# Interface review: a minibinder against an actinomycete SRPBCC protein

The target, an SRPBCC family protein from Actinomycetes: MSKIERSVIVDRPIGEVFEFIHDPTKDALWQTTIVESKLLTEGPIRAGSQIQEVRRFLGLRVELSYELTEYEPPRRSSVKALSGPFPFSGSYILEPLERATRFTITGDIEAHGFFKLAEPVFARIAARELETNLGHLKDLLEAQEAEGGGE

The starting design, a 79-residue helical minibinder: SEKEEFINKLKAFAKNIPEKTPSEKKKFVEKIAKFLKKFGDPELADKLEKFMKTVDYDSPEVNKEMKFFLLFLIYLLEN

A model of the two together, with the target as the first chain:
Amino acid sequence: MSKIERSVIVDRPIGEVFEFIHDPTKDALWQTTIVESKLLTEGPIRAGSQIQEVRRFLGLRVELSYELTEYEPPRRSSVKALSGPFPFSGSYILEPLERATRFTITGDIEAHGFFKLAEPVFARIAARELETNLGHLKDLLEAQEAEGGGE
Amino acid sequence: SEKEEFINKLKAFAKNIPEKTPSEKKKFVEKIAKFLKKFGDPELADKLEKFMKTVDYDSPEVNKEMKFFLLFLIYLLEN
């Protein structure tokens, strides 16, 4: 099992960050590997909600789905894999910092068999992609600074 | 190049794993280990050689595991 963790500080209020990262229509704006993301269950998002994604992993189109196991606005959500290439779980954790938010993504990957051999290298690549995605998220949300009619 | 040829072999094998016999899967894994020793990552090659002694190439799980491992290798070799 590999554990992945990366954080970013976003100069926006925690509620705004939390809403953005839980809007499937926004996922492809900041997560570079997402081709599409769709809520499978009826809204609003809650514990038990299921999401289907199509991602471009390792140059190939991959379908996966997951279930929210925790949904605690504005501070926390967690998921576990329902379908896809291998079991995973992960969490979004938000901490308020005066006028900013520390957003942490954690992930646990349980590679089996042949893929287990490359898991440490894969985890390092995945962590780098998380860092890139978090940077995009920061840029997007901070570009909306004055909210002067932008939405 | 010899690297590009190997990448194409990985791609072709990954598409057809369910149609491969256990012997074909084992022989292909041996080719991967040989390639890694010569052109890439000898530490990974050693780990793969030790792991392949334990593999049940008939198991239903092995096809998915091999496919993702091959896709991972393709990514590393292309990047």

The site was largely hydrophobic. A helical stretch of the target presented F114, F115, L117, A118, V121, F122 and I125, with H112 and G113 just before it and L58, L60 and P85 alongside. In the starting design, binder residues from helices 2, 3 and 4 and a connecting loop surrounded target F114, while the rest of helix 4 ran across the neighbouring surface.

All structures were predicted, and every verdict on binding came from assessing those models, not from measurement. Each mutant was built on and compared with the baseline, meaning the best design up to that point. Swaps always refer to binder residues.

## The F114 pocket and its surroundings

The first mutant, V62→P/M66→I, changed two helix 4 residues that both lay against target F114. Predicted binding was reduced, and the model could not place the binder with confidence. Proline lacks the amide hydrogen that a helix normally uses, and isoleucine is less adaptable than methionine, so either could have distorted the pocket.

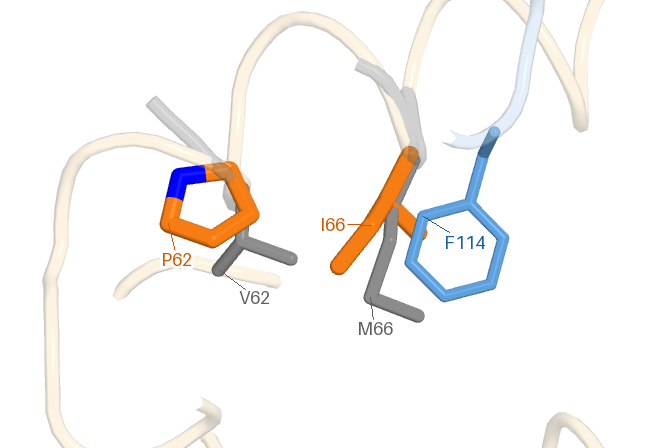
V62→P/M66→I near target F114, with the mutant laid onto the earlier pose; in the close-ups, old side chains are gray, new ones orange and target residues blue. Dashes in these pictures mark polar contacts in a single prediction; the text follows the consensus of the predictions, so the two can differ.

L44→F put an aromatic ring on helix 3 where leucine had touched target L117. Predicted binding was essentially unchanged, and the swap was not kept. The ring met the same L117, suggesting that the extra bulk was tolerated but found little more to cover. Elsewhere, binder K64 reached target P85 and hydrogen-bonded to the backbone of target G84, while binder E65 lost touch with target F114.

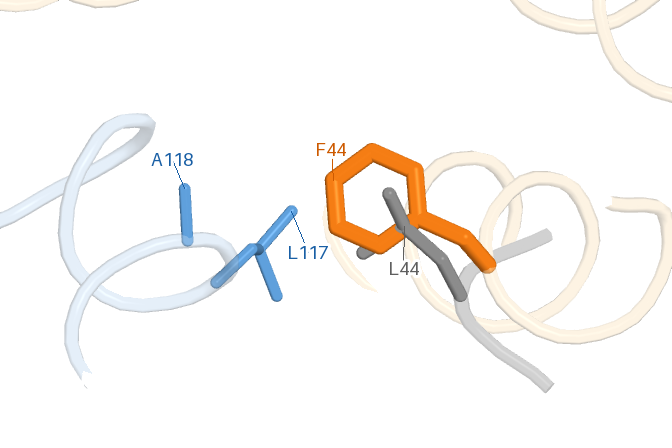
L44→F beside target L117 and A118.

K64→T/F72→I altered two points on helix 4. The lysine had only grazed target G84 and P85, whereas the phenylalanine had rested on target F115, A118, V121 and F122. The modelled interface improved, and this mutant became the baseline. T64 settled against P85, and I72 kept A118, V121 and F122 while trading F115 for target F57. Binder K15 also reached target L60, and binder L44 left target L117. Shorter side chains may have let the helix sit more snugly, though neither swap was tested alone.

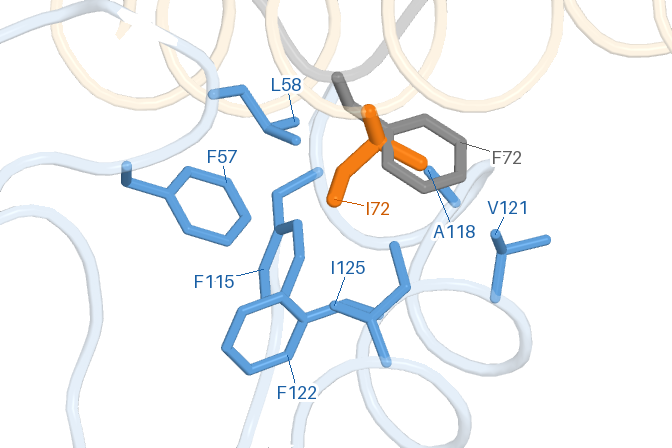
F72→I among target F57, F115, A118, V121 and F122.

In Y57→R/E65→K, the binder's loop tyrosine had touched target F114, and its glutamate had lain along target H112, G113 and F114. By the model, this mutant was far less likely to bind, and no reliable arrangement of the complex emerged. Removing an aromatic wall and bringing two positive charges close to a phenylalanine pocket could explain that, but the two effects could not be separated.

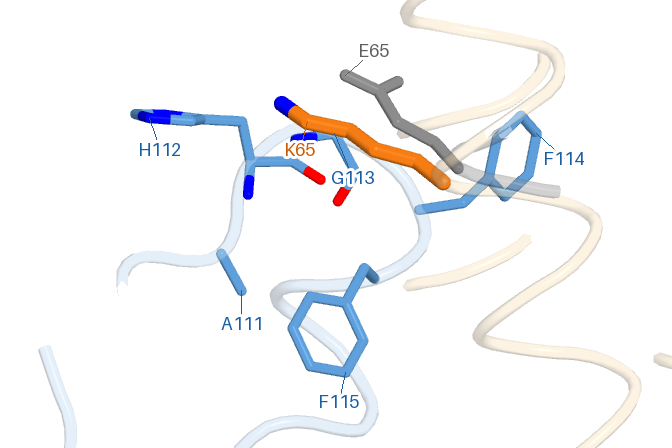
E65→K near target H112, G113 and F114, with the mutant laid onto the earlier pose.

## Along helix 4

L71→I was a change of shape alone, at a residue touching target F57 and L60. It was predicted to strengthen binding greatly and was carried forward. The isoleucine had the same partners, but its neighbours gained some: binder K67 and F68 now met target L60, which binder K15 had left, and binder I72 reached target F115. Moving the side chain's branch nearer the backbone may have allowed the surrounding helix to seat better.

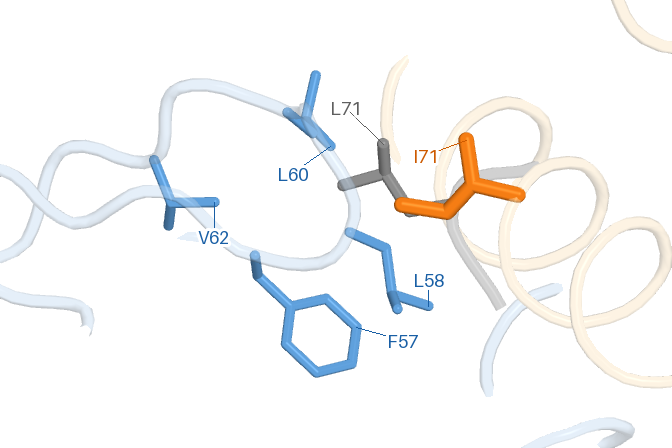
L71→I beside target F57, L58, L60 and V62.

E61→Q removed a negative charge from a helix 4 residue that had no consistent contact with the target. The modelled interface deteriorated, so the baseline stood. The glutamine also stayed clear of the target, and binder I71 lost its contact with target F57. These contacts did not explain the result well.

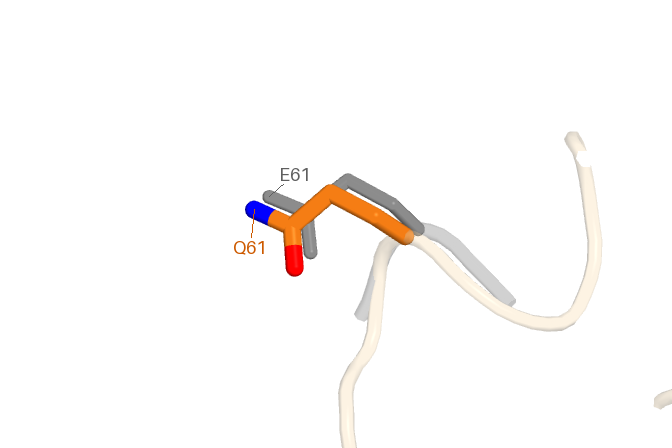
E61→Q, with no target residue near enough to be drawn.

K67→A/I71→A/I72→T/L76→D made the end of helix 4 smaller and less hydrophobic. K67 had touched target L60, and I71 had touched target F57 and L60. I72 had covered target F115, A118, V121 and F122, with L76 beside V121. Predicted binding was improved, and all four swaps entered the baseline.

A71 stayed on L60, which A67 only brushed. T72 retained A118, V121 and F122, and D76 still lay against V121. Meanwhile, binder F68 extended its reach to target F86 and F122, and binder L44 returned to target L117. Trimming the neighbours of F68 may have let its ring sink further in, although no single swap could be credited.

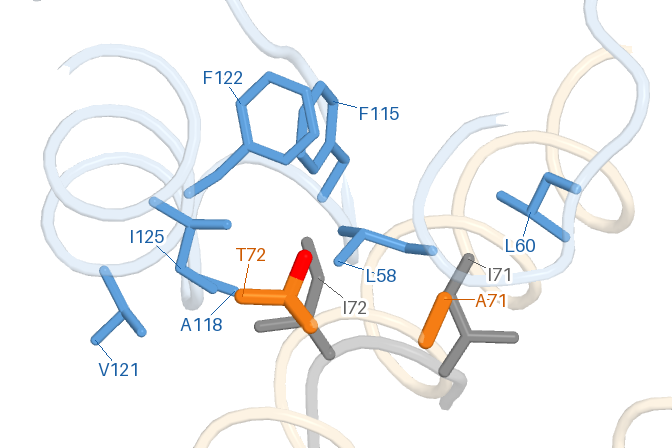
I71→A and I72→T facing target L58, L60, A118, V121 and F122.

The next mutant was F51→E/Y57→F/T72→I/Y75→H. Binder F51 had covered target G113, F114 and L117, and binder Y57 had touched F114. On helix 4, T72 had met target A118, V121 and F122, and Y75 had met target L58 and I125. The combination was predicted to weaken binding and was set aside. All four replacements kept those partners, with I72 adding target F115 and binder M52 joining the F114 pocket, but binder F68 lost target F122. A carboxylate against hydrophobic residues at position 51 was a plausible cost, as was renewed crowding of F68.

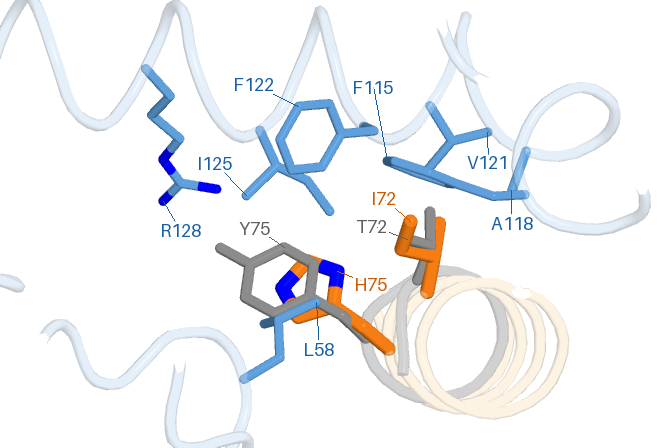
T72→I and Y75→H near target L58, F115, A118, V121, F122 and I125.

D76→P replaced the aspartate lying against target V121. The mutant was less likely to bind, by the model. The proline touched target I125 instead of V121, perhaps because it disturbed the last turn of the helix.

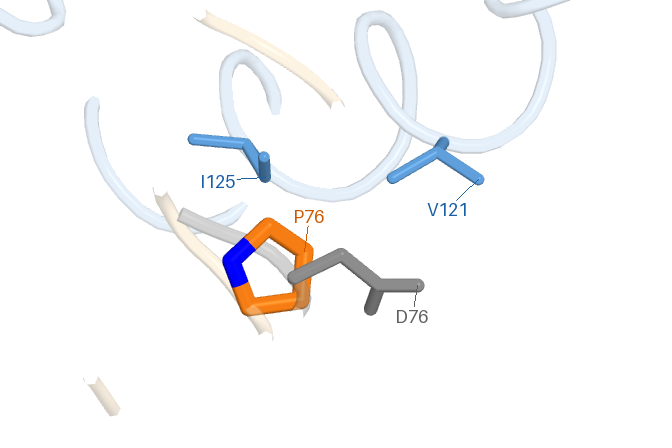
D76→P beside target V121 and I125.

Y75→H was then tried alone, at the tyrosine spanning target L58 and I125. Predicted binding held about level, and the baseline kept its tyrosine. Histidine reached both residues, so a smaller, more polar ring apparently sufficed. That made it an unlikely main cause of the decline in the earlier mutant that included it.

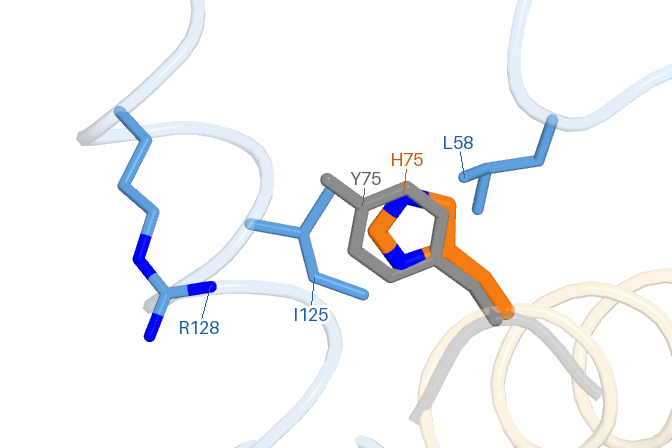
Y75→H near target L58, I125 and R128.

## Helix 3 and the face of helix 4

K15→I/F51→E paired a helix 1 residue that had no regular target partner with the phenylalanine covering target G113, F114 and L117. Predicted binding fell sharply. I15 remained away from the target, and E51 occupied the same place as the ring. Burying an acid on this nonpolar patch was the likelier problem, but the other F51→E mutant had fared less badly, so the accompanying swaps probably mattered too.

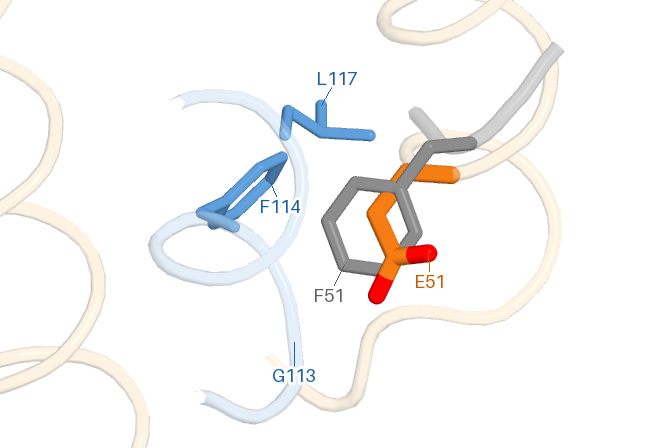
F51→E against target G113, F114 and L117.

F51→L/F68→W/A71→L/D76→E reduced one side chain and enlarged three. F51 had touched target G113, F114 and L117, while F68 had sat among target L60, P85, F86, F115 and F122. A71 had met target L60, and D76 had met target V121. The modelled interface deteriorated, and none of the swaps was retained.

L51 gave up G113. W68 lost F86 but spread onto target F57, L58 and V62. L71 remained on L60, and E76 kept V121 while forming a salt bridge with target R124. The broader contact and the new charge pair were not enough, possibly because the added bulk kept helix 4 from seating closely.

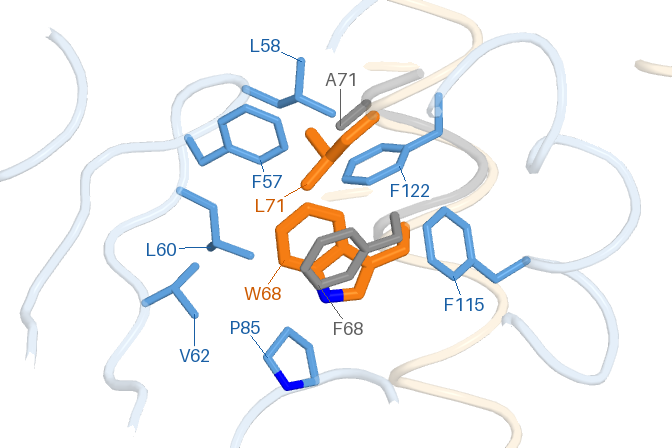
F68→W and A71→L among target F57, L58, L60, V62, P85, F115 and F122.

K47→R/V55→I/M66→F/F69→L reworked the pocket lining. K47 had been at the fringe of target L117, V55 and M66 had touched target F114, and F69 had contacted F114, L117 and target A118. Predicted binding was greatly reduced, with no dependable placement of the binder. Each swap preserved its general chemical class, so the result suggested that the pocket depended on shape as well as hydrophobicity.

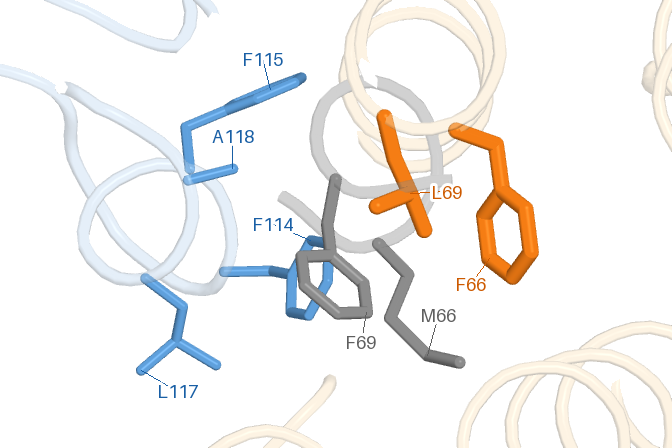
M66→F and F69→L near target F114, F115, L117 and A118.

E65→D/T72→N shortened the glutamate that ran along target H112, G113 and F114, and replaced the threonine on target A118, V121 and F122. The model rated this mutant much less likely to bind. D65 reached only F114. N72 kept the threonine's partners and added a hydrogen bond to the F122 backbone, while binder A67 and A71 picked up target L60 and L58, respectively. The shorter reach at 65, or a polar amide in a hydrophobic spot at 72, may have outweighed those gains.

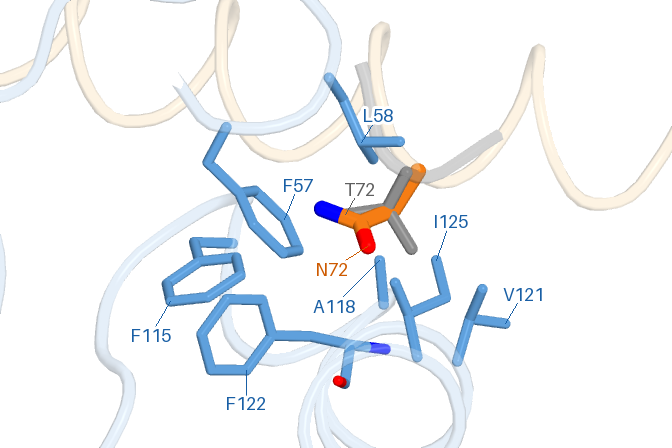
T72→N among target A118, V121, F122 and their neighbours.

A67→F/A71→K put long side chains in place of two alanines, the first skimming target L60 and the second resting on it. The modelled interface deteriorated severely. Both new residues touched L60, and K71 also reached target L58. However, binder F68 lost target L60 and F86, and binder T64 lost target P85. The newcomers seemed to have gained their contacts by displacing more useful ones, and the lysine also brought charge onto a pair of leucines.

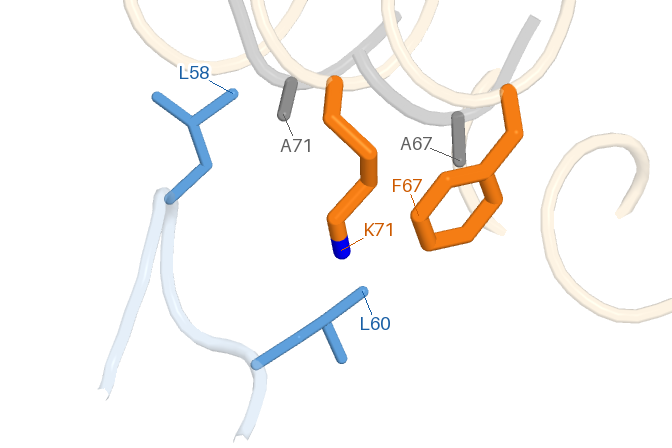
A67→F and A71→K beside target L58 and L60.

K47→T/F51→W/F68→V/A71→Q touched both sides of the interface. K47 had grazed target L117, and F51 had covered it along with target G113 and F114. F68 had filled the space among target L60, P85, F86, F115 and F122, with A71 also on L60. A large loss of binding was predicted, and the binder's position became uncertain. Valine could hardly span the space that F68 had filled, though the larger ring at 51 or the amide at 71 could also have contributed.

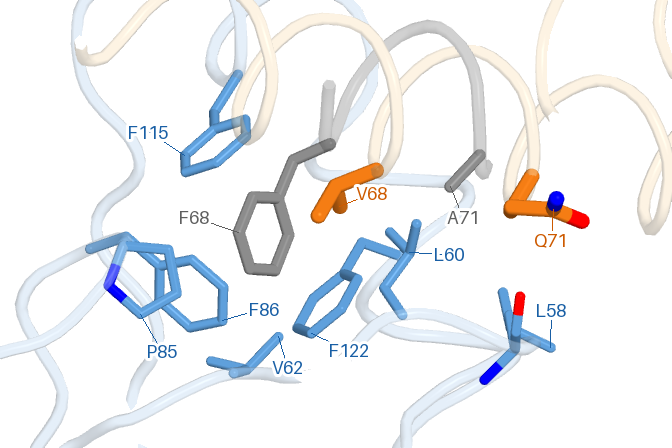
F68→V and A71→Q near target L60, P85, F86, F115 and F122.

## The pocket walls and the adjoining loop

F51→R/V55→L/M66→V/Y75→F changed three residues that touched target F114, with F51 also covering target G113 and L117, plus the tyrosine on target L58 and I125. Predicted binding dropped steeply. R51 kept G113 and L117 but lost F114, as did the unaltered binder residues Y57 and V62. L55 and V66 still touched F114, binder E65 hydrogen-bonded to its backbone, and F75 kept the tyrosine's partners. The pocket appeared to have partly opened, which a new hydrogen bond evidently did not offset.

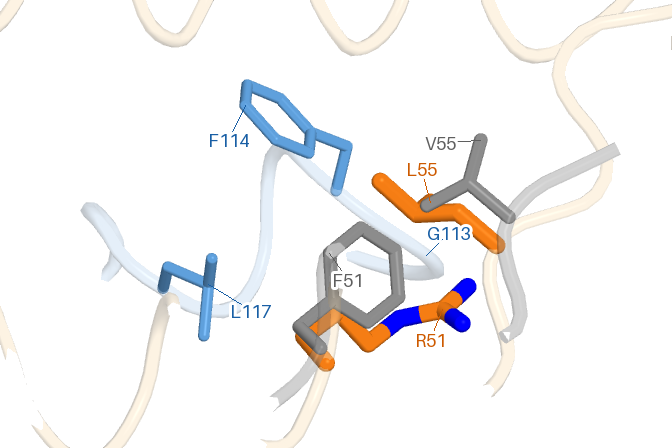
F51→R and V55→L around target G113, F114 and L117.

L48→Y/A71→G enlarged a residue touching target F114 and L117, and removed the methyl group resting on target L60. This pair was predicted to weaken binding greatly, and the binder docked differently. Y48 now lay on L60, while G71 only skirted target P85, F86 and F115. Tyrosine may have overfilled the pocket, and glycine may have loosened helix 4.

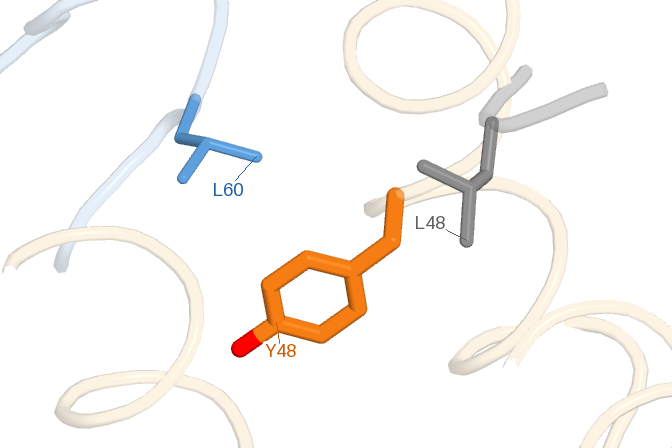
L48→Y near target L60, with the earlier binder laid onto the new pose.

D58→S changed a binder loop residue that had no lasting contact with the target. Predicted binding was about the same, and the swap was not adopted. The serine also made no steady contact, consistent with a position outside the interface. Binder E65 gained a hydrogen bond to the target F114 backbone, without evident benefit.

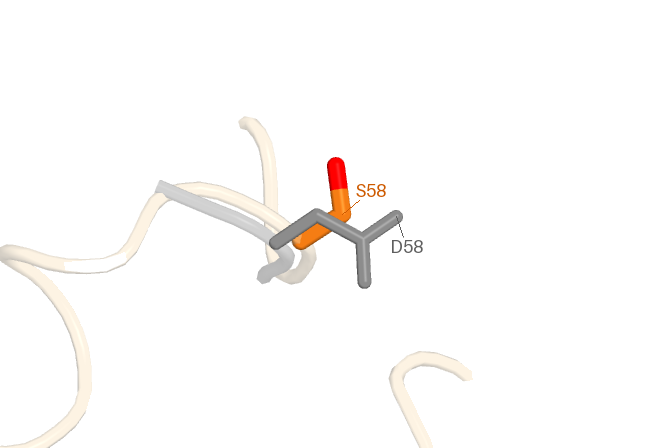
D58→S, with no target residue close enough to appear.

## What the target wants

The best design overall was the baseline established by K67→A/I71→A/I72→T/L76→D. Relative to the start, it carried K64→T/K67→A/L71→A/F72→T/L76→D, all on helix 4. Its interface was modelled with confidence, and its predicted binding was greatly improved.

Its sequence: SEKEEFINKLKAFAKNIPEKTPSEKKKFVEKIAKFLKKFGDPELADKLEKFMKTVDYDSPEVNTEMAFFLATLIYDLEN

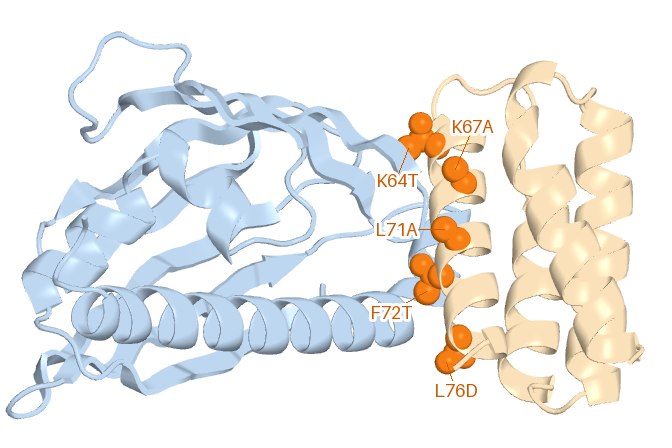
The final complex, with the target pale blue, the binder pale orange and the side chains that differ from the start shown as orange spheres.

The predictions favored a close-fitting, mostly hydrophobic pocket around target F114, formed by binder V29, L48, F51, V55, Y57, V62, M66 and F69. Binder L44 covered target L117, and E65 had the length to reach target H112 and G113. Every mutant that altered a residue touching F114 fared worse, although all carried several swaps, so no one residue was shown to be indispensable.

On helix 4, the predictions favored phenylalanine at 68, set among target L60, P85, F86, F115 and F122, with compact neighbours: threonine at 64, alanine at 67 and 71, and threonine at 72 against target A118, V121 and F122. Isoleucine also served at 71 and 72 in earlier baselines. Position 75 accepted tyrosine or histidine across target L58 and I125, and 76 accommodated aspartate beside target V121.

The models argued against new charges or reshaped walls in the F114 pocket, proline or glycine in helix 4, renewed bulk around binder F68, and neutralizing binder E61. Added hydrogen bonds and a salt bridge never came with a predicted gain, whereas closer nonpolar packing along helix 4 did.